The binder covered a surface of mixed character on the ligand-binding domain of an AsnC/Lrp transcription regulator from Lentisphaerota. At one end, the target's N-terminal methionine, a strand arginine and nearby loops offered charges and backbone groups. At the other, a short C-terminal helix and its tail presented mainly hydrophobic side chains. All structures and outcomes here were computed rather than measured, with a model's rating of the interface standing in for binding.

The target sequence was: MVTAFVLINLEDKDVRETGERLLELKGVAEVHAVAGEYDLVAVARVSANSELSELITDKIIHCPGVARTKTLFALQTYANLDLAKIFKVK

The starting design was: SVNEAINEFNDMAYYGEVGFRQVARKGPKFRKLWREFLRLERRYIKEFLRLQRERKRAGRNKRKRRRAYNKIKRLNKRMFKDLQKLVRKVLALQ

The two are predicted to dock like this:
Amino acid sequence: MVTAFVLINLEDKDVRETGERLLELKGVAEVHAVAGEYDLVAVARVSANSELSELITDKIIHCPGVARTKTLFALQTYANLDLAKIFKVK
Amino acid sequence: SVNEAINEFNDMAYYGEVGFRQVARKGPKFRKLWREFLRLERRYIKEFLRLQRERKRAGRNKRKRRRAYNKIKRLNKRMFKDLQKLVRKVLALQ
């Protein structure tokens, strides 16, 4: 699995419309409207590096309203997950 | 939709990867289950990517695209069941 955080600045400030459009893209798991230097963070979860590259270069950067992007590639994820709850095991 | 099925696969693999890696820290028996997860994930990702290529090759042929979509849905059900079995092994060790 490949996880990335795509930091996005918008040209116009229609944050909700753009966020909802990005969420429809294959491989986009979440979109967060954020405060600070960027307007949106898209969380990408894909099965191969080629899928991530296609998502960023062919889809996200061409989405209307997207001005700039910066991608942070996840090296390792640390979390406290309840596997029994997630996979619905008693 | 096909995008929902694709996201379901990616979510299962993501949460499995994070969760079984976390569990592996508990000791060698748990680390063995982590390696078992990795072998399972590798098999399913290989088949998942093959099915995505099959769907892409179908082009605008709605019948062929729907067949590939249904195969992805069946793959997801199989992977979910296999992951549940592996989780039960983790719980049995605790």

The binder had three helices. The first spanned the site, with N3 near the target's E24 and K26, N10 on its M1, R45 and V46, and V18 to Q22 along its Q76 to L83 stretch. The second met the target's S47 and E51, and the third lay over its L83, A84 and F87 to V89. Each step altered the working design, meaning the best one so far, and was compared with it.

The run began with N10Y/Y14H, which left the modelled interaction about the same. The binder's N10 had hydrogen-bonded to the target's S47 and R45 backbone. Tyrosine gave up those bonds, spread onto target G27 and bonded to E51, while H14 lay against target R45 as Y14 had. The binder's F48 and Q52 lost their contacts with target S47 and E51, so gains and losses may have cancelled.

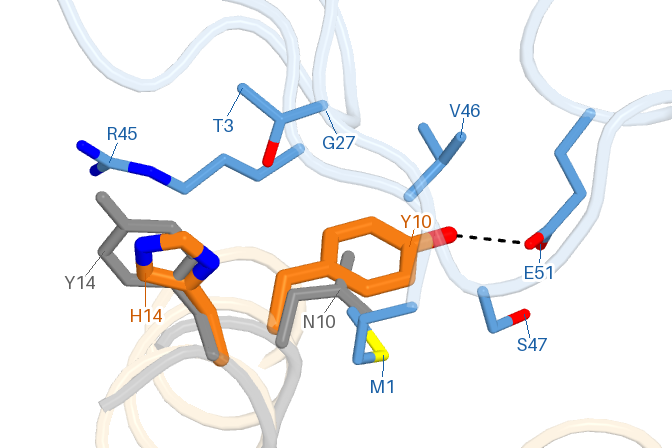
N10Y/Y14H near target M1, G27, R45, S47 and E51, with old side chains gray, new ones orange and target residues blue. Here and below, any dashes link polar atoms that lie close in one sampled model; the description keeps to bonds found in a majority of the models.

D11N/V23A also ranked level with the start. Removing the charge at binder position 11 broke a salt bridge to target R45, and A23 lost the valine's light touch on target L83. The salt bridge appeared dispensable, perhaps because an exposed ion pair gains little over contact with water.

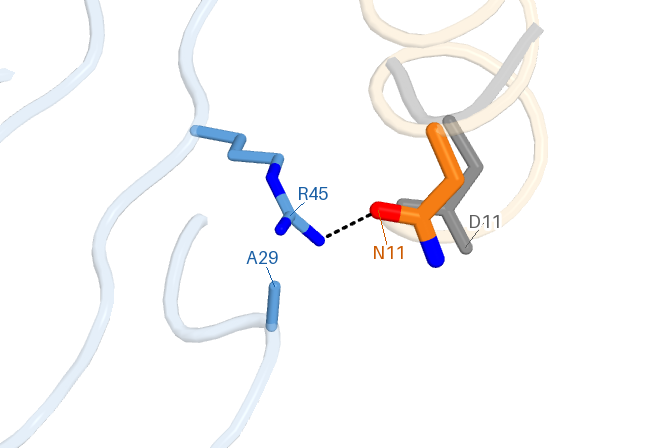
D11N beside target A29 and R45.

E17Y/R21Y/L49H came out far behind in the prediction. The model could no longer place the binder reliably, so only the old contacts could be read. The binder's R21 had hydrogen-bonded to target Q76, E17 had grazed target M1, and L49 had been close to target S47. Two new rings on the first helix may have been hard to fit, but no single change could be blamed.

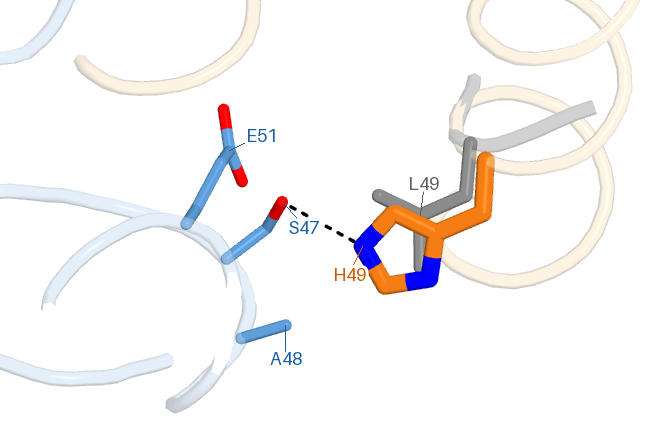
L49H with target S47, A48 and E51.

With Y14Q/Y15V/R21N, the modelled interaction got weaker. The binder's Q14 still rested on target R45, and V15 met both target I86 and F87. N21, however, was apparently too short to keep the arginine's hydrogen bond to target Q76, and binder Q22 moved its backbone bond from target L81 to A79. Lost reach was a plausible cause.

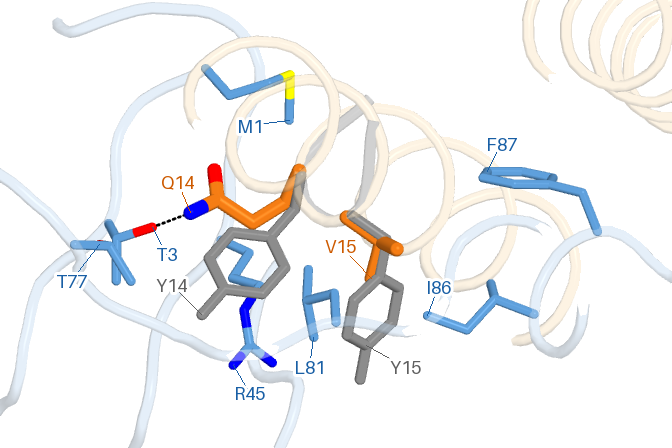
Y15V and Y14Q among target R45, T77, L81, I86 and F87.

F9Y/N10Y made no real difference to the score. The binder's Y9 made no lasting contact. Y10 again bonded to target E51, at the expense of the asparagine's bonds and the contacts of binder F48 and Q52, which looked like another even trade.

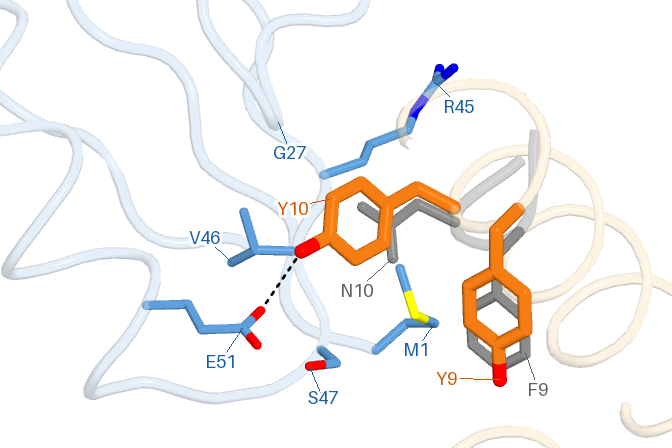
N10Y and F9Y by target M1, G27, V46 and E51.

The prediction was similarly indifferent to R25W/L91Y. Neither new ring settled on the target, and both binder positions 91 and 87 lost their packing against target A84. That contact at the rim seemed to count for little. The starting design was still the working design.

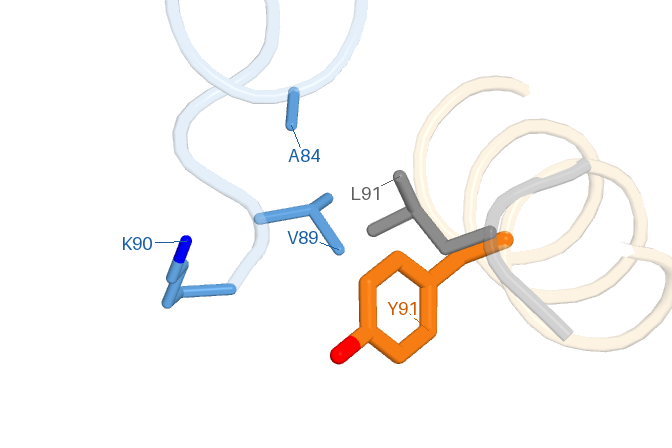
L91Y near target A84, V89 and K90.

E4R/Y14H ranked higher and became the working design. The binder's H14 kept the packing on target R45 and added T77, suggesting that the smaller ring suited the space between them. Position 4 had no stable contact before or after, though reversing its charge could have helped near the target's acidic E24. Since Y14H had brought no gain alongside N10Y, the credit could not be assigned.

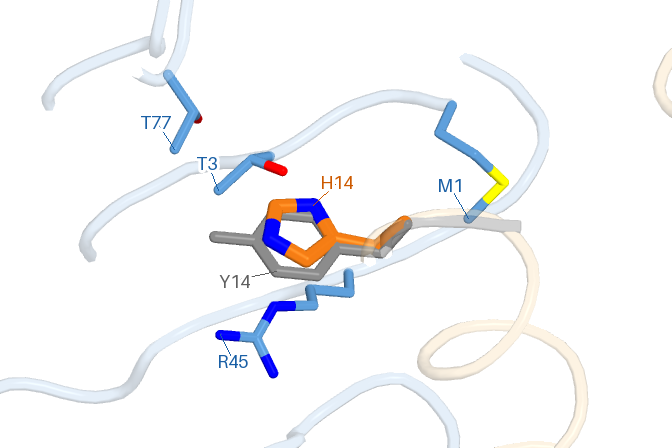
Y14H with target M1, T3, R45 and T77.

E17H/R25G was computed to be unfavorable. Only faint contacts disappeared, those of binder E17 with target M1 and binder R25 with target Y78, which explained little. Glycine may have loosened the helix, or the acid may have mattered near the target's amino terminus.

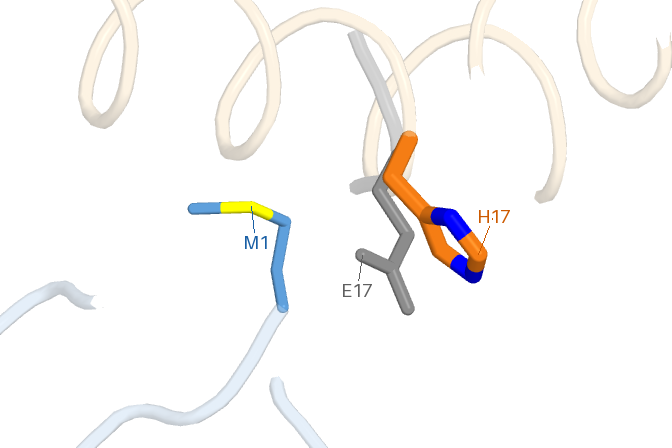
E17H next to target M1.

N10Y/M79F came out even with the working design in the prediction. The binder's Y10 made its familiar exchange, bonding to target E51 while binder F48 and Q52 let go, and H14 gained a hydrogen bond to target R45. Position 79 had no lasting target contact with either side chain.

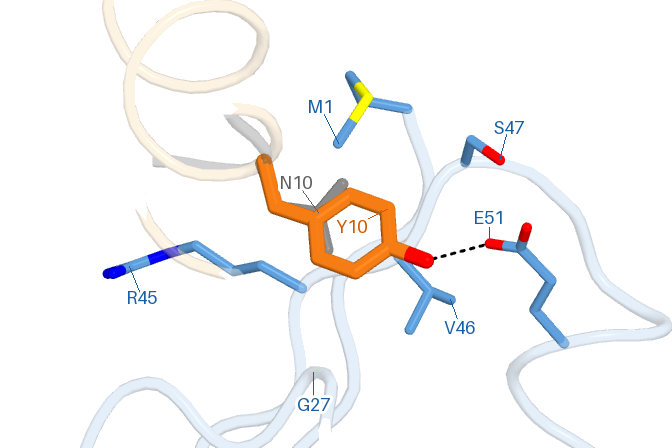
N10Y among target M1, G27, R45, V46, S47 and E51.

E17D/E41D was inferior by the score. Both binder acids kept their charge but, one carbon shorter, no longer brushed target M1. The binder's N10, R21 and F48 also lost packing on target V46, Q76 and S47, respectively. Side-chain length seemed to matter here, possibly in seating the binder as a whole.

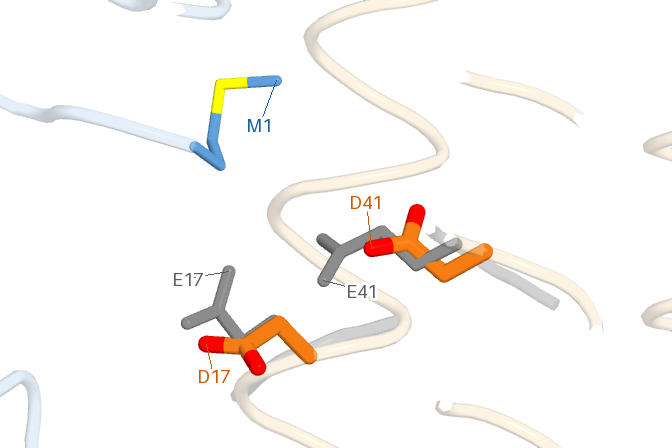
E17D and E41D around target M1.

N10Y/L49H strengthened the modelled interaction, and both changes were carried forward. Y10 behaved as before, but binder H49 now hydrogen-bonded to target S47, which the leucine had only skimmed, and binder E17 packed on target M1. The histidine may have restored the polar partner that S47 lost with N10. That would explain why the tyrosine had only broken even earlier, although L49H was never tested alone.

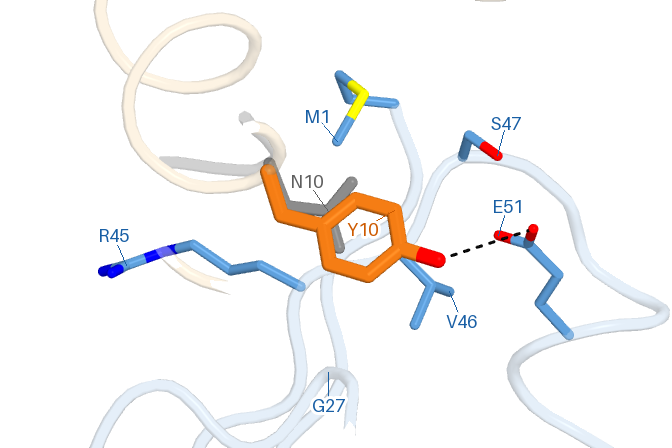
N10Y against target M1, G27, R45, V46, S47 and E51.

H49Y/Q84E ranked lower. The binder's Y49 kept the bond to target S47 and added packing on E51. On the third helix, Q84 had hydrogen-bonded to the backbone of target F87 and K88, whereas E84 retained only a contact with V89. Glutamine can donate hydrogen bonds to backbone carbonyls and a charged glutamate cannot, making this change the likelier cause.

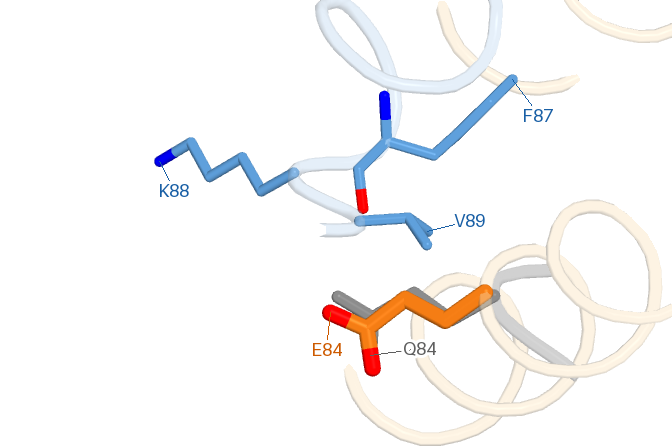
Q84E beside target F87, K88 and V89.

N3W/E17W was computed to be strongly unfavorable, and no dependable arrangement of the complex emerged. The binder's N3 had bonded to the backbone of target E24, and its E17 by now to that of target M1. Tryptophan probably could not reproduce these close polar contacts, though either change might have been responsible.

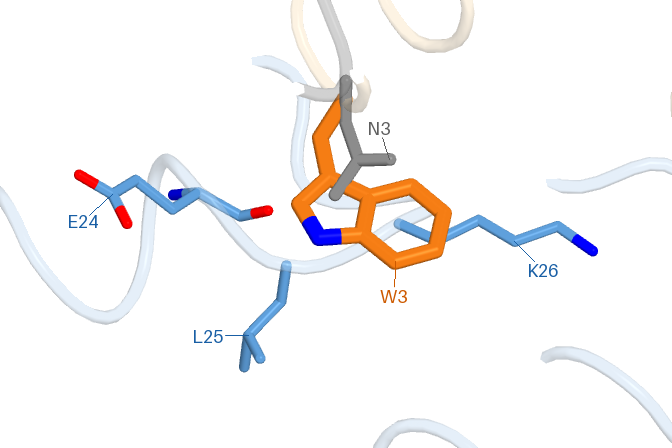
N3W with target E24, L25 and K26.

After S1N/G19Y, the modelled interaction was much weaker. N1 lost the hydrogen bond that the binder's serine had been making to target E24. Y19 did pack on target L81 and L83, but binder F20 came off target L83 and binder V87 off target F87. The ring probably acted as a wedge where glycine had allowed a close approach.

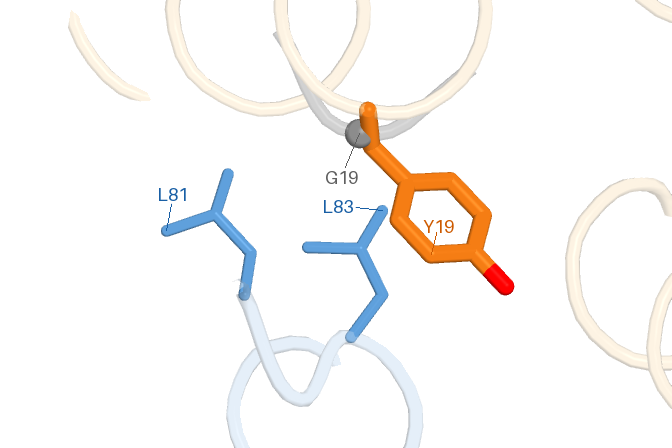
G19Y against target L81 and L83.

Y15F/E17D/V87A fell behind in the prediction. Binder position 15 made only light contacts with or without its hydroxyl. D17 lost both the backbone bond and the packing at target M1. The binder's V87 had sat among target L83, F87 and V89, and alanine reached only F87. Either shortening could have accounted for the decline.

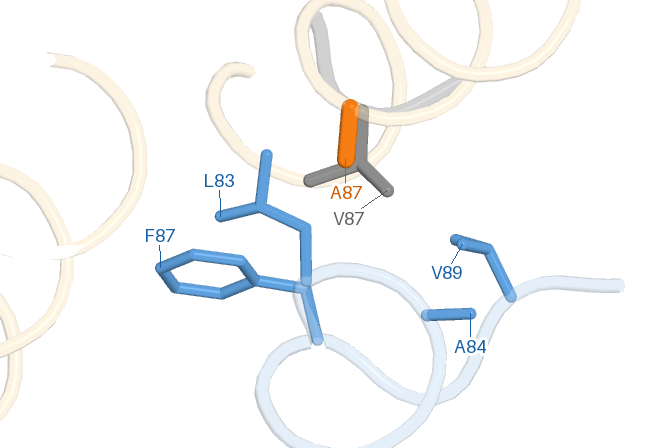
V87A facing target L83, A84, F87 and V89.

D11N/I45L/F48L ranked far higher and gave the new working design. Binder position 11 again gave up its salt bridge to target R45. On the second helix, L45 packed on target S47, which the isoleucine had hardly reached, while position 48 had no lasting contact in either form. The binder's N3 gained a contact with target L25, and its N7 and Q52 both engaged target K26. Because D11N had been neutral alongside V23A, repacking of the second helix was an attractive explanation, but the three changes were not separated.

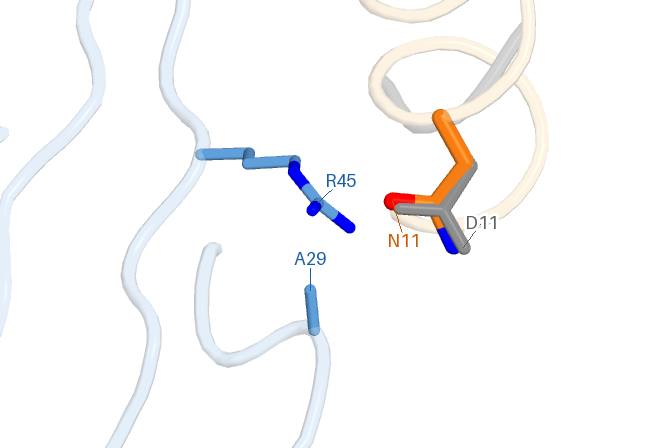
D11N near target A29 and R45.

E41Q/V87E was markedly inferior by the score. The binder's Q41 grazed target M1 much as the glutamate had. E87 found a hydrogen bond to the backbone of target A84 but abandoned target F87 and V89, and binder Q84 lost its bond to target K88. Placing a charge on this hydrophobic patch probably cost more than the new bond returned.

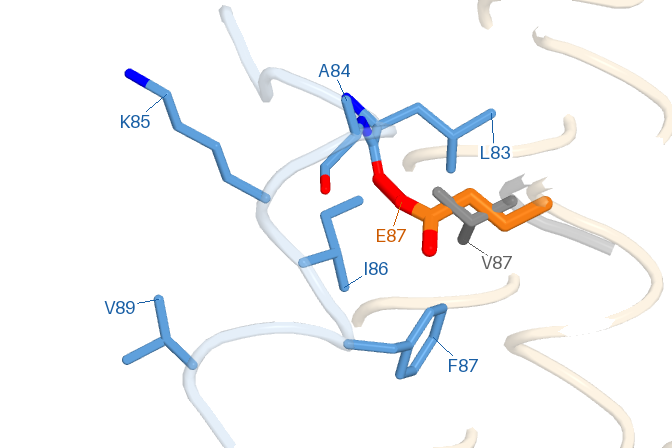
V87E among target L83, A84, I86, F87 and V89.

N3R/G16D/L45R ranked far lower, with the binder's position on the target left uncertain. Its N3 had fitted against target E24 to K26, its G16 had lain near target F87, and its L45 had packed on target S47. Each was replaced by a larger, charged residue, so crowding or repulsion was plausible, but there were no trustworthy new contacts to check.

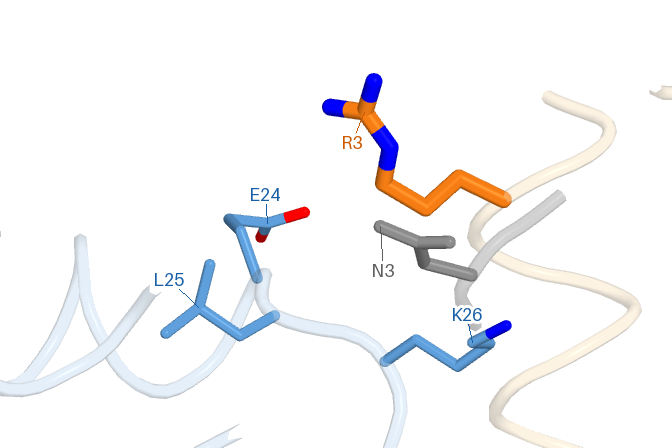
N3R, laid onto the earlier design's pose, with target E24, L25 and K26.

The best design overall was therefore the one formed by D11N/I45L/F48L, which also carried E4R/Y14H and N10Y/L49H. It ranked far above the start and had a confidently predicted interface, in which binder R4 formed a salt bridge with target E24.

Its sequence was: SVNRAINEFYNMAHYGEVGFRQVARKGPKFRKLWREFLRLERRYLKELHRLQRERKRAGRNKRKRRRAYNKIKRLNKRMFKDLQKLVRKVLALQ

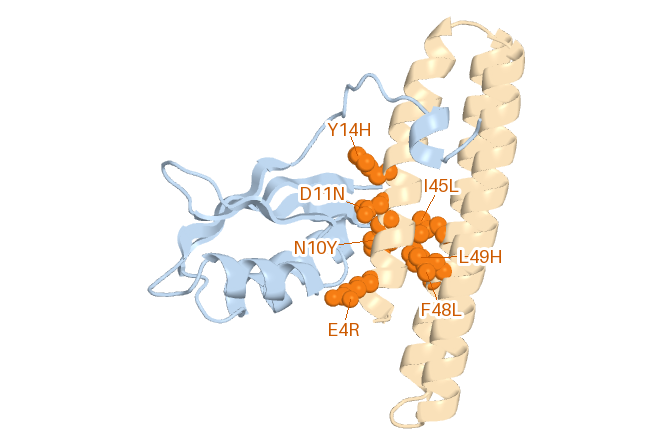
The final complex, with the target pale blue, the binder pale orange and side chains that differ from the start as orange spheres.

Bearing in mind that every change was tested in company, the predictions favored polar side chains against the target's E24 to V28 segment, with asparagines at binder positions 3 and 7 bonding to its backbone. Around target M1, R45, S47 and E51, they favored tyrosine at binder position 10 paired with histidine at 49, along with histidine at 14 and leucine at 45. An acid at 11 was unnecessary. Every design that replaced binder E17 or R21 ranked lower, consistent with a need for long polar side chains reaching target M1 and Q76.

At the target's hydrophobic C-terminal patch, the predictions favored nonpolar packing from binder V18, F20, F80 and V87, a hydrogen-bond donor at binder position 84, and glycine at 19 to leave room. The things to avoid, by the same predictions, were bulky residues at binder positions 3, 17 and 19, shorter ones at 17, 21 and 87, and acids at 84 and 87.